# Reading the binding surface of an S-protein homolog

How can a small protein grip a surface that mixes exposed backbone, greasy side chains and charges? Backbone groups need hydrogen-bond partners, nonpolar patches need a matching shape, and charges are costly to bury alone. A site on an S-protein homolog from Caryophyllales poses this problem to a 66-residue minibinder.

Target sequence: MMTTHQLKKYLTPLILLITIILSFSINETDAIRAHVRITNMLGQGTNAQIRCLSEHGGPDVPTQDVPFMGLYEFGFTPSIWGLTNYNCEFVFNGASHWFQIYNEHRERNVCSSLCWWIIKVDGPCLIQKIDYVGVNNEDVDCKPWNN

Starting binder: MSSNFYIVVRNAKGEVLSASGRPPDADPDDLPPEITKAEYRAYLEMLLAQLGDDDAEDVRAMLRAL

This is the structural model for those sequences.
């Protein structure tokens, strides 16, 4: 029979190793992916070039041509520091506009897994009821472009 | 550097124009909310309410195709 001292000598490192292994496994399975969807609602025949720049360490989202009523959707794992932000450029009608399409502090309690924006000439609008999408579609929150 | 990064671009009919990375349907535990036909119809009706008559015909055509 092992003594209490010998049991603690071997059990403590084993428990620490097991917790380390479980932490790695839990981290892989607990990653929550956020999704941003942008629909071009600028008007018939108006394409938009859209690109999004990571403001904290993640990959940039490449420039794409998005036709009227098309969508530009991207997904990412938010930073463990809670500082994931994306600032996007929208080019249409010969002009460039910027908007921070994702701010983790701002979006944390507004979107669940999907933040769905529609873009209009005067600015983007967030669809307020993505988690509850029924026949009532009147709830959007429109913002002006960032200068 | 996340293996979870993706981008997809679709046209008005939902057809993929460009895609890269690991799309959401490749990991069933990381899918965005499903969009049912009824939800997509409600979305199109919301867009129609925001558009002028001249801009609305593509949306009306999509609604007819549902």
């Amino acid at each position: 029979m092992m003594t209490t001292h010998q049991l603690k000598k071997y059990l403590t490192p084993l428990i620490l190793l097991i917790t380390i292994i479980l932490s790695f496994s839990i981290n892989e399975t607990d990653a929550i992916r956020a999704h941003v969807r942008i629909t071009n609602m600028l008007g018939q025949g108006t394409n938009a070039q859209i690109r999004c720049l990571s403001e904290h360490g993640g990959p940039d989202v490449p420039t794409q041509d998005v036709p009227f009523m098309g969508l530009y959707e991207f997904g990412f794992t938010p930073s463990i520091w809670g500082l994931t932000n994306y600032n996007c450029e929208f080019v249409f009608n010969g002009a460039s506009h910027w908007f921070q399409i994702y701010n983790e502090h701002r979006e944390r309690n507004v979107c669940s897994s999907l933040c769905w924006w529609i873009i209009k000439v005067d600015g983007p609008c967030l669809i307020q009821k993505i988690d509850y999408v029924g026949v009532n579609n009147e709830d959007v929150d429109c913002k002006p472009w960032n200068n | 550097m996340s293996s979870n990064f993706y981008i997809v671009v679709r046209n008005a009919k939902g057809e993929v124009l460009s895609a890269s990375g690991r799309p959401p349907d490749a990991d069933p535990d990381d899918l965005p909310p499903e969009i049912t036909k009824a939800e997509y119809r409600a979305y199109l009706e919301m867009l129609l309410a925001q558009l002028g008559d001249d801009d609305a015909e593509d949306v009306r055509a999509m609604l007819r195709a549902l």

All structures and outcomes here are computed predictions, and none comes from an assay. Each step makes substitutions in the template, the best binder so far, and is judged against it.

## Step 1

Q: What happens on changing isoleucine 7 to proline, proline 23 to leucine and alanine 49 to glutamate?

A: The variant ranks far lower, and no reliable complex emerges. The binder's Ile7 sits in its first strand, against target Val61, Pro62, Tyr72 and Phe74, while the other two positions make little contact. Proline lacks a backbone NH and plausibly disrupts that strand, though its effect is not isolated.

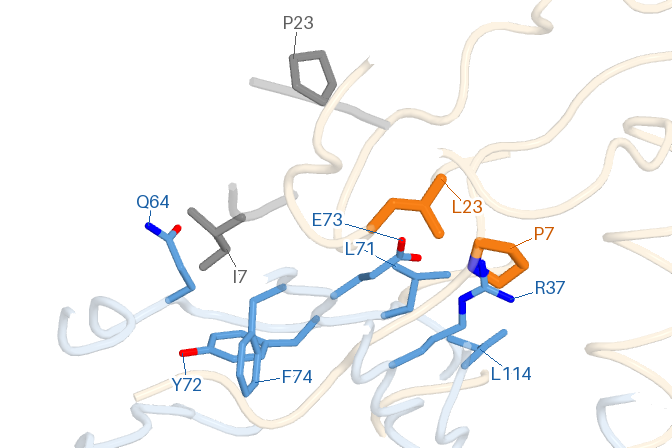
Isoleucine 7 to proline and proline 23 to leucine, overlaid on the earlier pose near target Tyr72 and Phe74, with old side chains gray, new ones orange and target residues blue. Throughout, dashed lines are the polar contacts of just the one model drawn; the text counts only contacts that most of the models share.

## Step 2

Q: How does tyrosine 6 to leucine fare?

A: It is predicted to weaken binding greatly, leaving the pose uncertain. In the template, this strand tyrosine lies against target Arg33 and Phe74 and hydrogen-bonds to His35 and Glu73. Leucine offers neither a flat ring nor a hydroxyl.

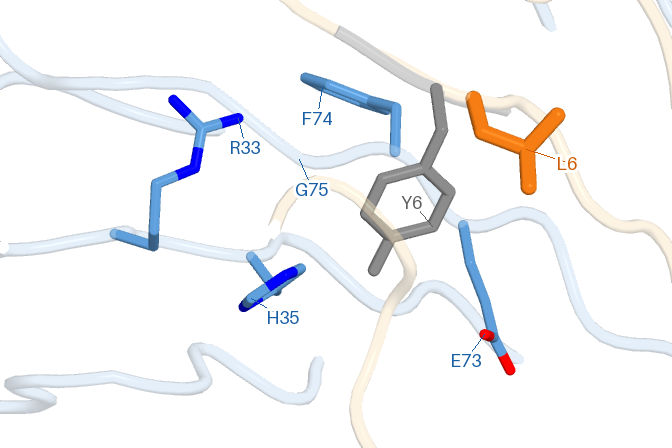
Tyrosine 6 to leucine, with target Arg33, His35 and Glu73.

## Step 3

Q: What does leucine 31 to arginine do?

A: It is predicted to be harmless, with no clear gain. Either side chain in this loop only grazes target His35. A few contacts appear elsewhere, including binder Pro33 with target Leu114, but the template stays unchanged.

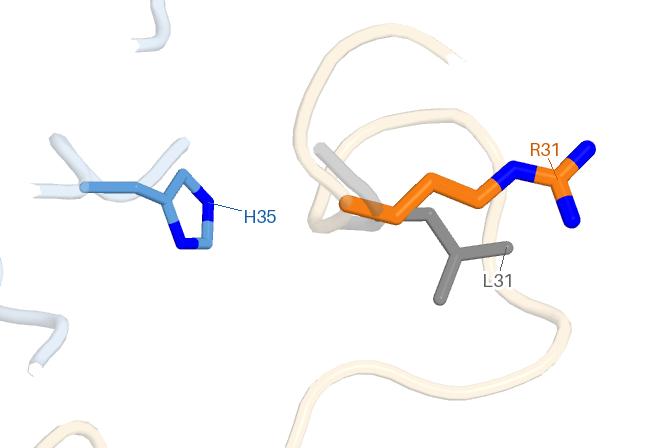
Leucine 31 to arginine, beside target His35.

## Step 4

Q: What about isoleucine 7 to leucine, alanine 42 to valine and glutamine 50 to glutamate?

A: The combination is superior by the score and becomes the template. In a shifted pose, binder Leu7 trades target Phe74 for Gln64. On the binder's first helix, Val42 reaches target Ile127 and Asp139, which alanine did not, and Glu50 turns a hydrogen bond with target Lys120 into a salt bridge. Better filling and charge pairing may both help, but the credit cannot be divided.

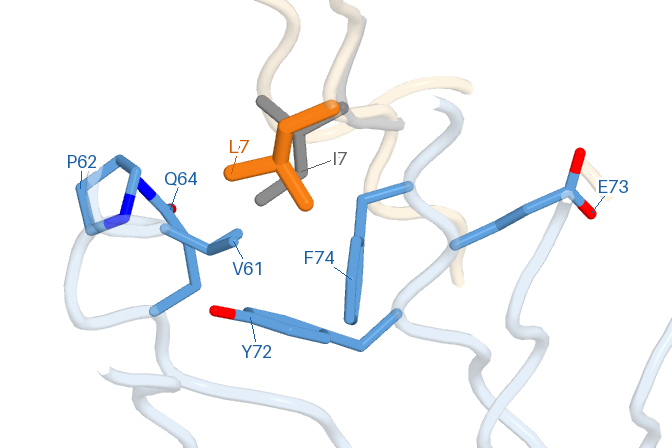
Isoleucine 7 to leucine, among target Val61, Pro62, Gln64 and Tyr72.

## Step 5

Q: How does leucine 31 to arginine behave in this template?

A: This time it ranks higher and is carried forward. Arginine still only brushes target His35, so its own contacts do not explain the gain. Binder Asn4 and Asp30 pick up contacts with target Arg33, suggesting an indirect effect that depends on the surrounding sequence.

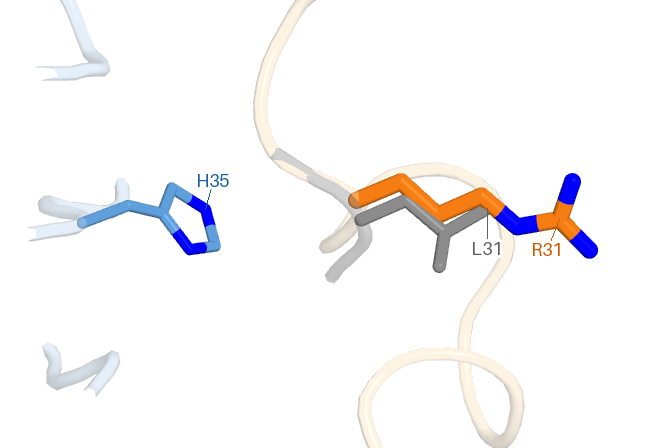
Leucine 31 to arginine, next to target His35.

## Step 6

Q: And tyrosine 6 to leucine, in the current template?

A: The result is far inferior by the score. Leucine keeps only a faint touch with target Glu73, losing the hydrogen bonds to target His35, Glu73 and the Gly75 backbone. Neighboring binder residues lose contacts too, so the tyrosine probably anchors the strand.

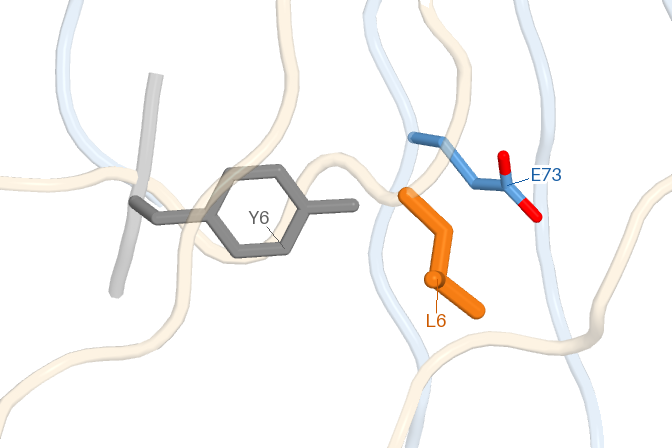
Tyrosine 6 to leucine near target Glu73, with the old binder overlaid on the new pose.

## Step 7

Q: What follows from serine 2 to lysine, proline 32 to phenylalanine and glutamate 39 to glutamine?

A: Together they are predicted to be very harmful. Position 2 stays out of contact. In the binder's loop, Phe32 extends beyond target His35 to Arg37, Glu73 and Leu114, but binder Tyr6 loses its hydrogen bond to Glu73, perhaps through crowding. Neutral Gln39, on the first helix, also forfeits a salt bridge with target Lys129.

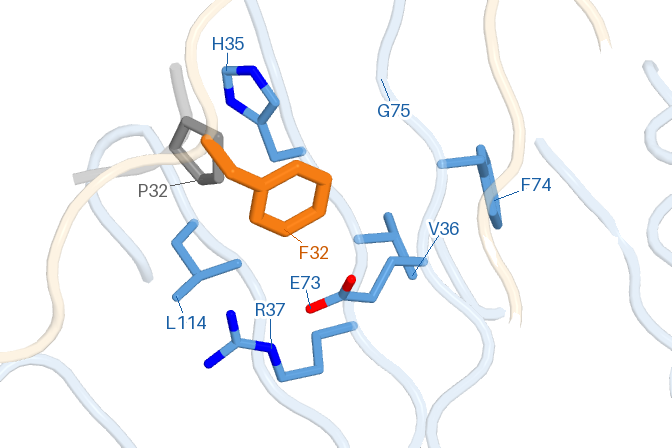
Proline 32 to phenylalanine, with target His35, Arg37, Glu73 and Leu114.

## Step 8

Q: Does arginine 41 to tyrosine make a difference?

A: Yes, it ranks lower. Neither residue at this helix position holds a steady target contact. However, the bridge from binder Glu39 to target Lys129 disappears, hinting at an indirect disturbance.

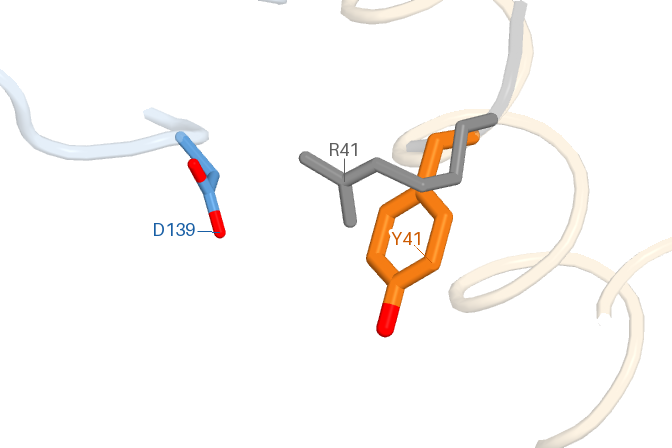
Arginine 41 to tyrosine, with target Asp139.

## Step 9

Q: What is the effect of tyrosine 43 to phenylalanine?

A: The design ranks about level with the template and is not adopted. This helix ring keeps target Met41, Trp116 and Ile118 and adds Thr39, Met69 and Ile127, while binder Asp30 loses contacts. The hydroxyl appears dispensable in this largely nonpolar patch.

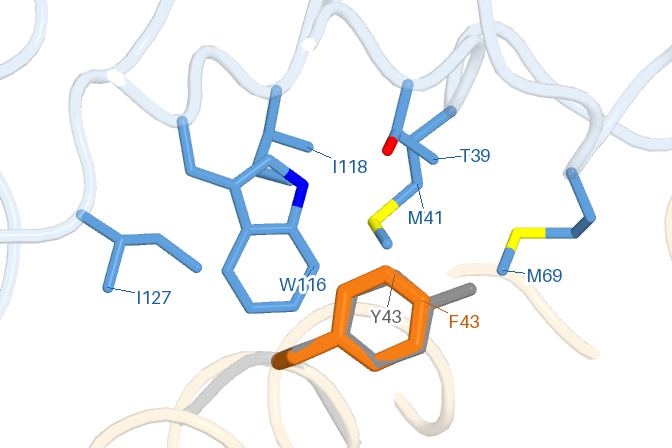
Tyrosine 43 to phenylalanine, among target Met41, Trp116 and Ile118.

## Step 10

Q: How do asparagine 11 to isoleucine, glutamate 39 to glutamine and leucine 47 to valine perform?

A: They are predicted to weaken binding sharply. Loop position 11 stays marginal, and binder Gln39 touches target Lys129 without a salt bridge. In the first helix, the shorter Val47 keeps target Met69 but loses Met41. The pose shifts, and no single cause can be assigned.

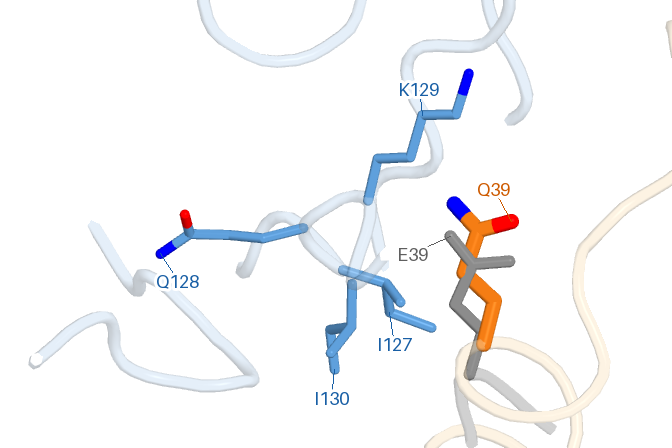
Glutamate 39 to glutamine, near target Ile127 and Lys129.

## Step 11

Q: What comes of phenylalanine 5 to methionine, arginine 41 to leucine and methionine 46 to lysine?

A: This binder ranks much lower. Its pose moves, with loop residue Met5 keeping target Pro59 but exchanging Val61 and Phe74 for Phe76. Position 41 remains out of contact. On the helix, Lys46 abandons methionine's site among target Met41, Ile118, Cys125 and Val140, a greasy patch that probably suits a charge poorly.

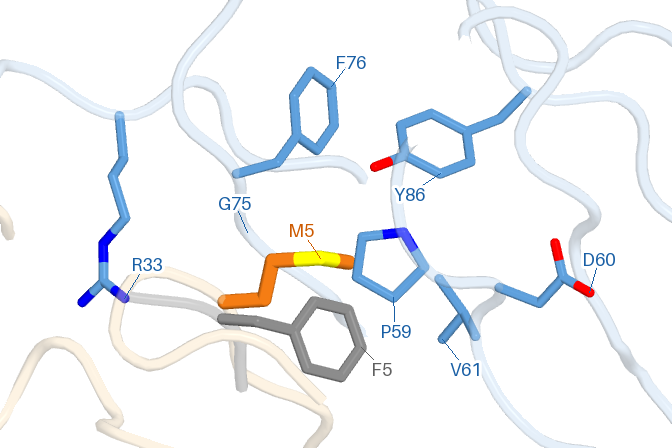
Phenylalanine 5 to methionine, with target Pro59, Val61 and Phe76.

## Step 12

Q: What about serine 3 to alanine, leucine 7 to isoleucine and glutamate 50 to glutamine?

A: By the score, the set is far inferior. Binder Ala3 scarcely meets the target, and Ile7 touches the same residues as leucine. Binder Gln50 reduces the salt bridge with target Lys120 to a hydrogen bond and loses target Met41 and Phe68. That makes position 50 the likeliest cause, though it is not tested alone.

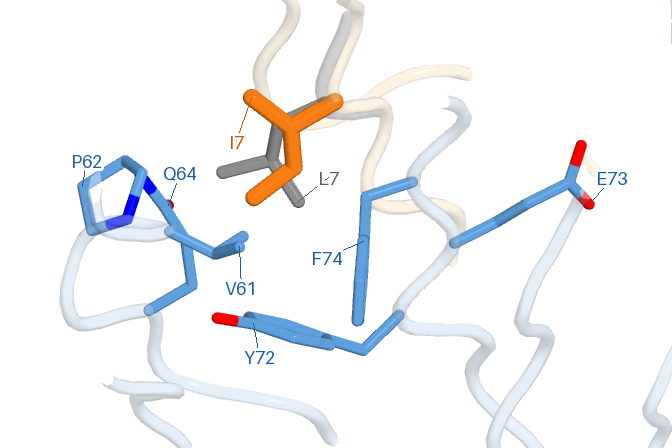
Leucine 7 to isoleucine, among target Val61, Pro62, Tyr72 and Phe74.

## Step 13

Q: What happens with glutamate 39 to glycine, methionine 46 to isoleucine and aspartate 55 to serine?

A: The trio is predicted to be strongly harmful. Glycine gives up target Ile127 and Lys129, and branched isoleucine keeps only a trace of methionine's contacts, at target Val140. On the binder's second helix, Ser55 loses a hydrogen bond to target Gln44. The pose shifts, and any of these losses could contribute.

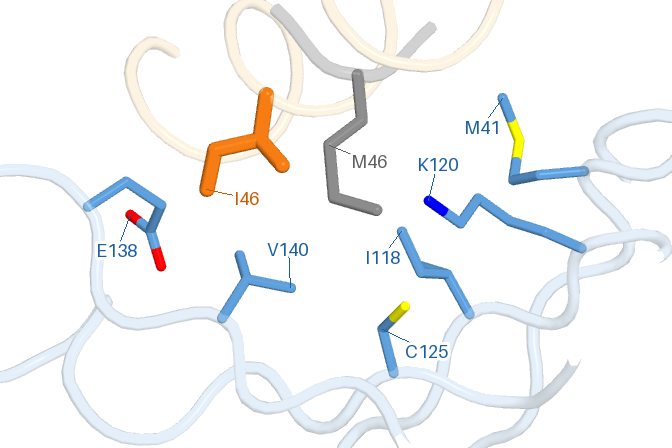
Methionine 46 to isoleucine, near target Met41, Ile118, Cys125 and Val140.

## Step 14

Q: How does proline 33 to alanine turn out?

A: It ranks far below the template, with no dependable pose. Proline rests against target Ser113 and Leu114, and its ring probably also stiffens the binder's loop. Alanine offers less surface and less restraint.

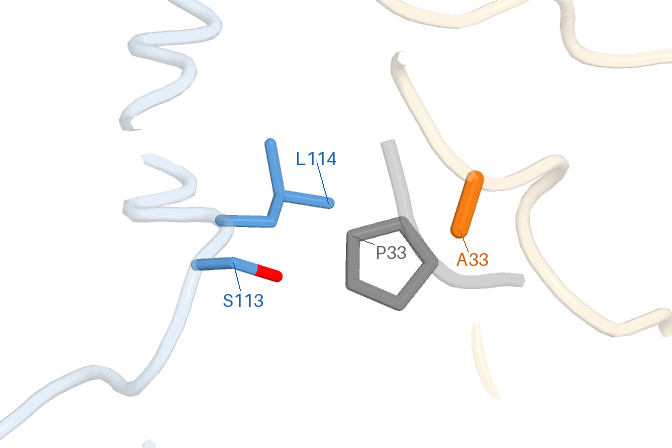
Proline 33 to alanine, overlaid on the earlier pose beside target Ser113 and Leu114.

## Step 15

Q: What does aspartate 25 to serine change?

A: It is predicted to strengthen binding and joins the template. Neither loop residue steadily touches the target, so there is no direct explanation. Elsewhere, binder Leu7 gains target Gln64, and Met46 gains a backbone hydrogen bond with target Lys120. Removing a charge from this acidic loop may alter how the binder settles.

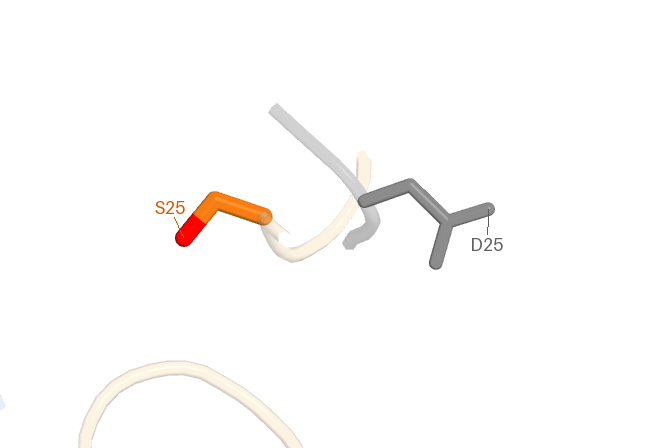
Aspartate 25 to serine, with no target residue near enough to draw.

## Step 16

Q: What is the outcome of leucine 47 to isoleucine?

A: The substitution is predicted to be very harmful. Both isomers touch target Met41 and Met69, but neighboring binder Met46 loses target Met41 and its hydrogen bond with Lys120. Branching close to the backbone, as in the valine of step 10, may fit this helix position badly.

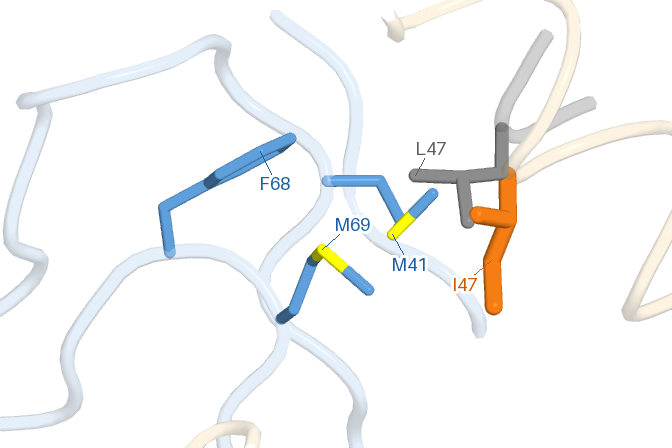
Leucine 47 to isoleucine, with target Met41, Phe68 and Met69.

## Step 17

Q: How does glutamate 39 to tyrosine compare?

A: It is far inferior by the score, and the complex cannot be placed with confidence. Glutamate lies against target Ile127 and pairs with Lys129, whereas tyrosine is bulky and neutral. Every replacement tried here removes the charge and accompanies a large drop, suggesting that the salt bridge matters.

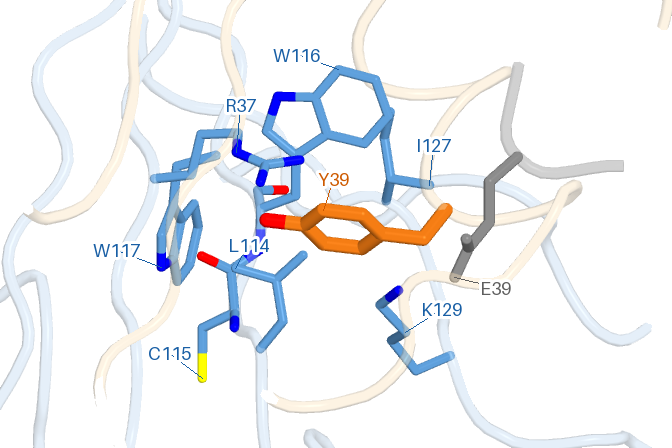
Glutamate 39 to tyrosine, overlaid on the earlier pose near target Trp116, Ile127 and Lys129.

## Step 18

Q: What results from leucine 7 to threonine, proline 23 to glycine and aspartate 55 to methionine?

A: Predicted binding weakens greatly. Small, polar threonine keeps target Val61 but loses Pro62, Gln64, Tyr72 and Phe74. That loss is a plausible cause, although Gly23 may also loosen the binder's loop. Binder Met55 only skims target Gln44.

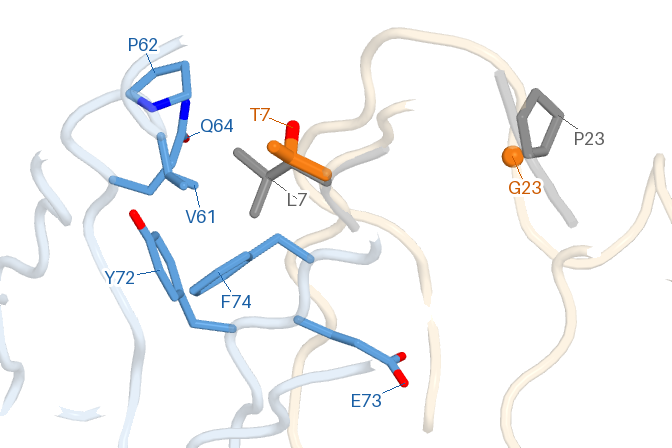
Leucine 7 to threonine and proline 23 to glycine, with target Val61, Pro62, Tyr72 and Phe74.

## What this target wants

The best design is the template from step 15, which ranks far higher than the start and has a confidently predicted interface. It carries isoleucine 7 to leucine, aspartate 25 to serine, leucine 31 to arginine, alanine 42 to valine and glutamine 50 to glutamate.

Final binder: MSSNFYLVVRNAKGEVLSASGRPPSADPDDRPPEITKAEYRVYLEMLLAELGDDDAEDVRAMLRAL

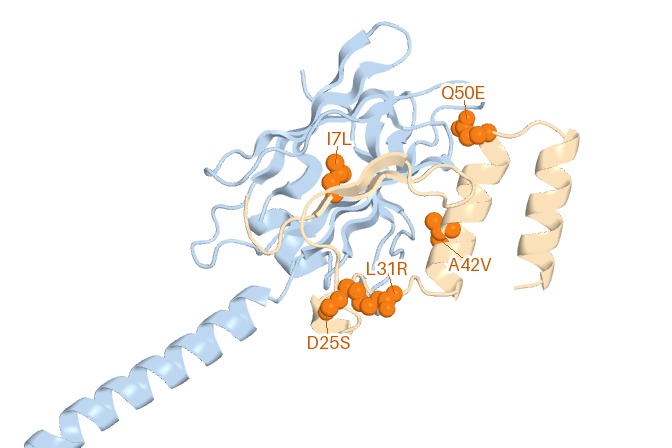
The final complex, with the target pale blue, the binder pale orange and side chains that differ from the start as orange spheres.

The predictions favor a binder strand whose residues 6, 8 and 10 pair with the backbone of target Gly75, Glu73 and Leu71. Position 6 is best served by tyrosine, with its ring and hydroxyl, and position 7 by a sizeable nonpolar side chain such as leucine. Beside the strand, binder Pro33 covers target Ser113 and Leu114.

Along the first helix, they favor an aromatic ring at 43, methionine at 46 and leucine at 47 over the patch around target Met41, with Val42 reaching target Ile127. Binder Glu39 and Glu50 flank this patch, pairing with target Lys129 and Lys120. The evidence for positions 7, 42, 46 and 50 comes only from combined substitutions.

The predictions argue against proline in the strand, leucine at 6, alanine at 33, isoleucine or valine at 47, and loss of either glutamate's charge. They also favor Ser25 and Arg31, and arginine over tyrosine at 41, so positions with little target contact still deserve attention.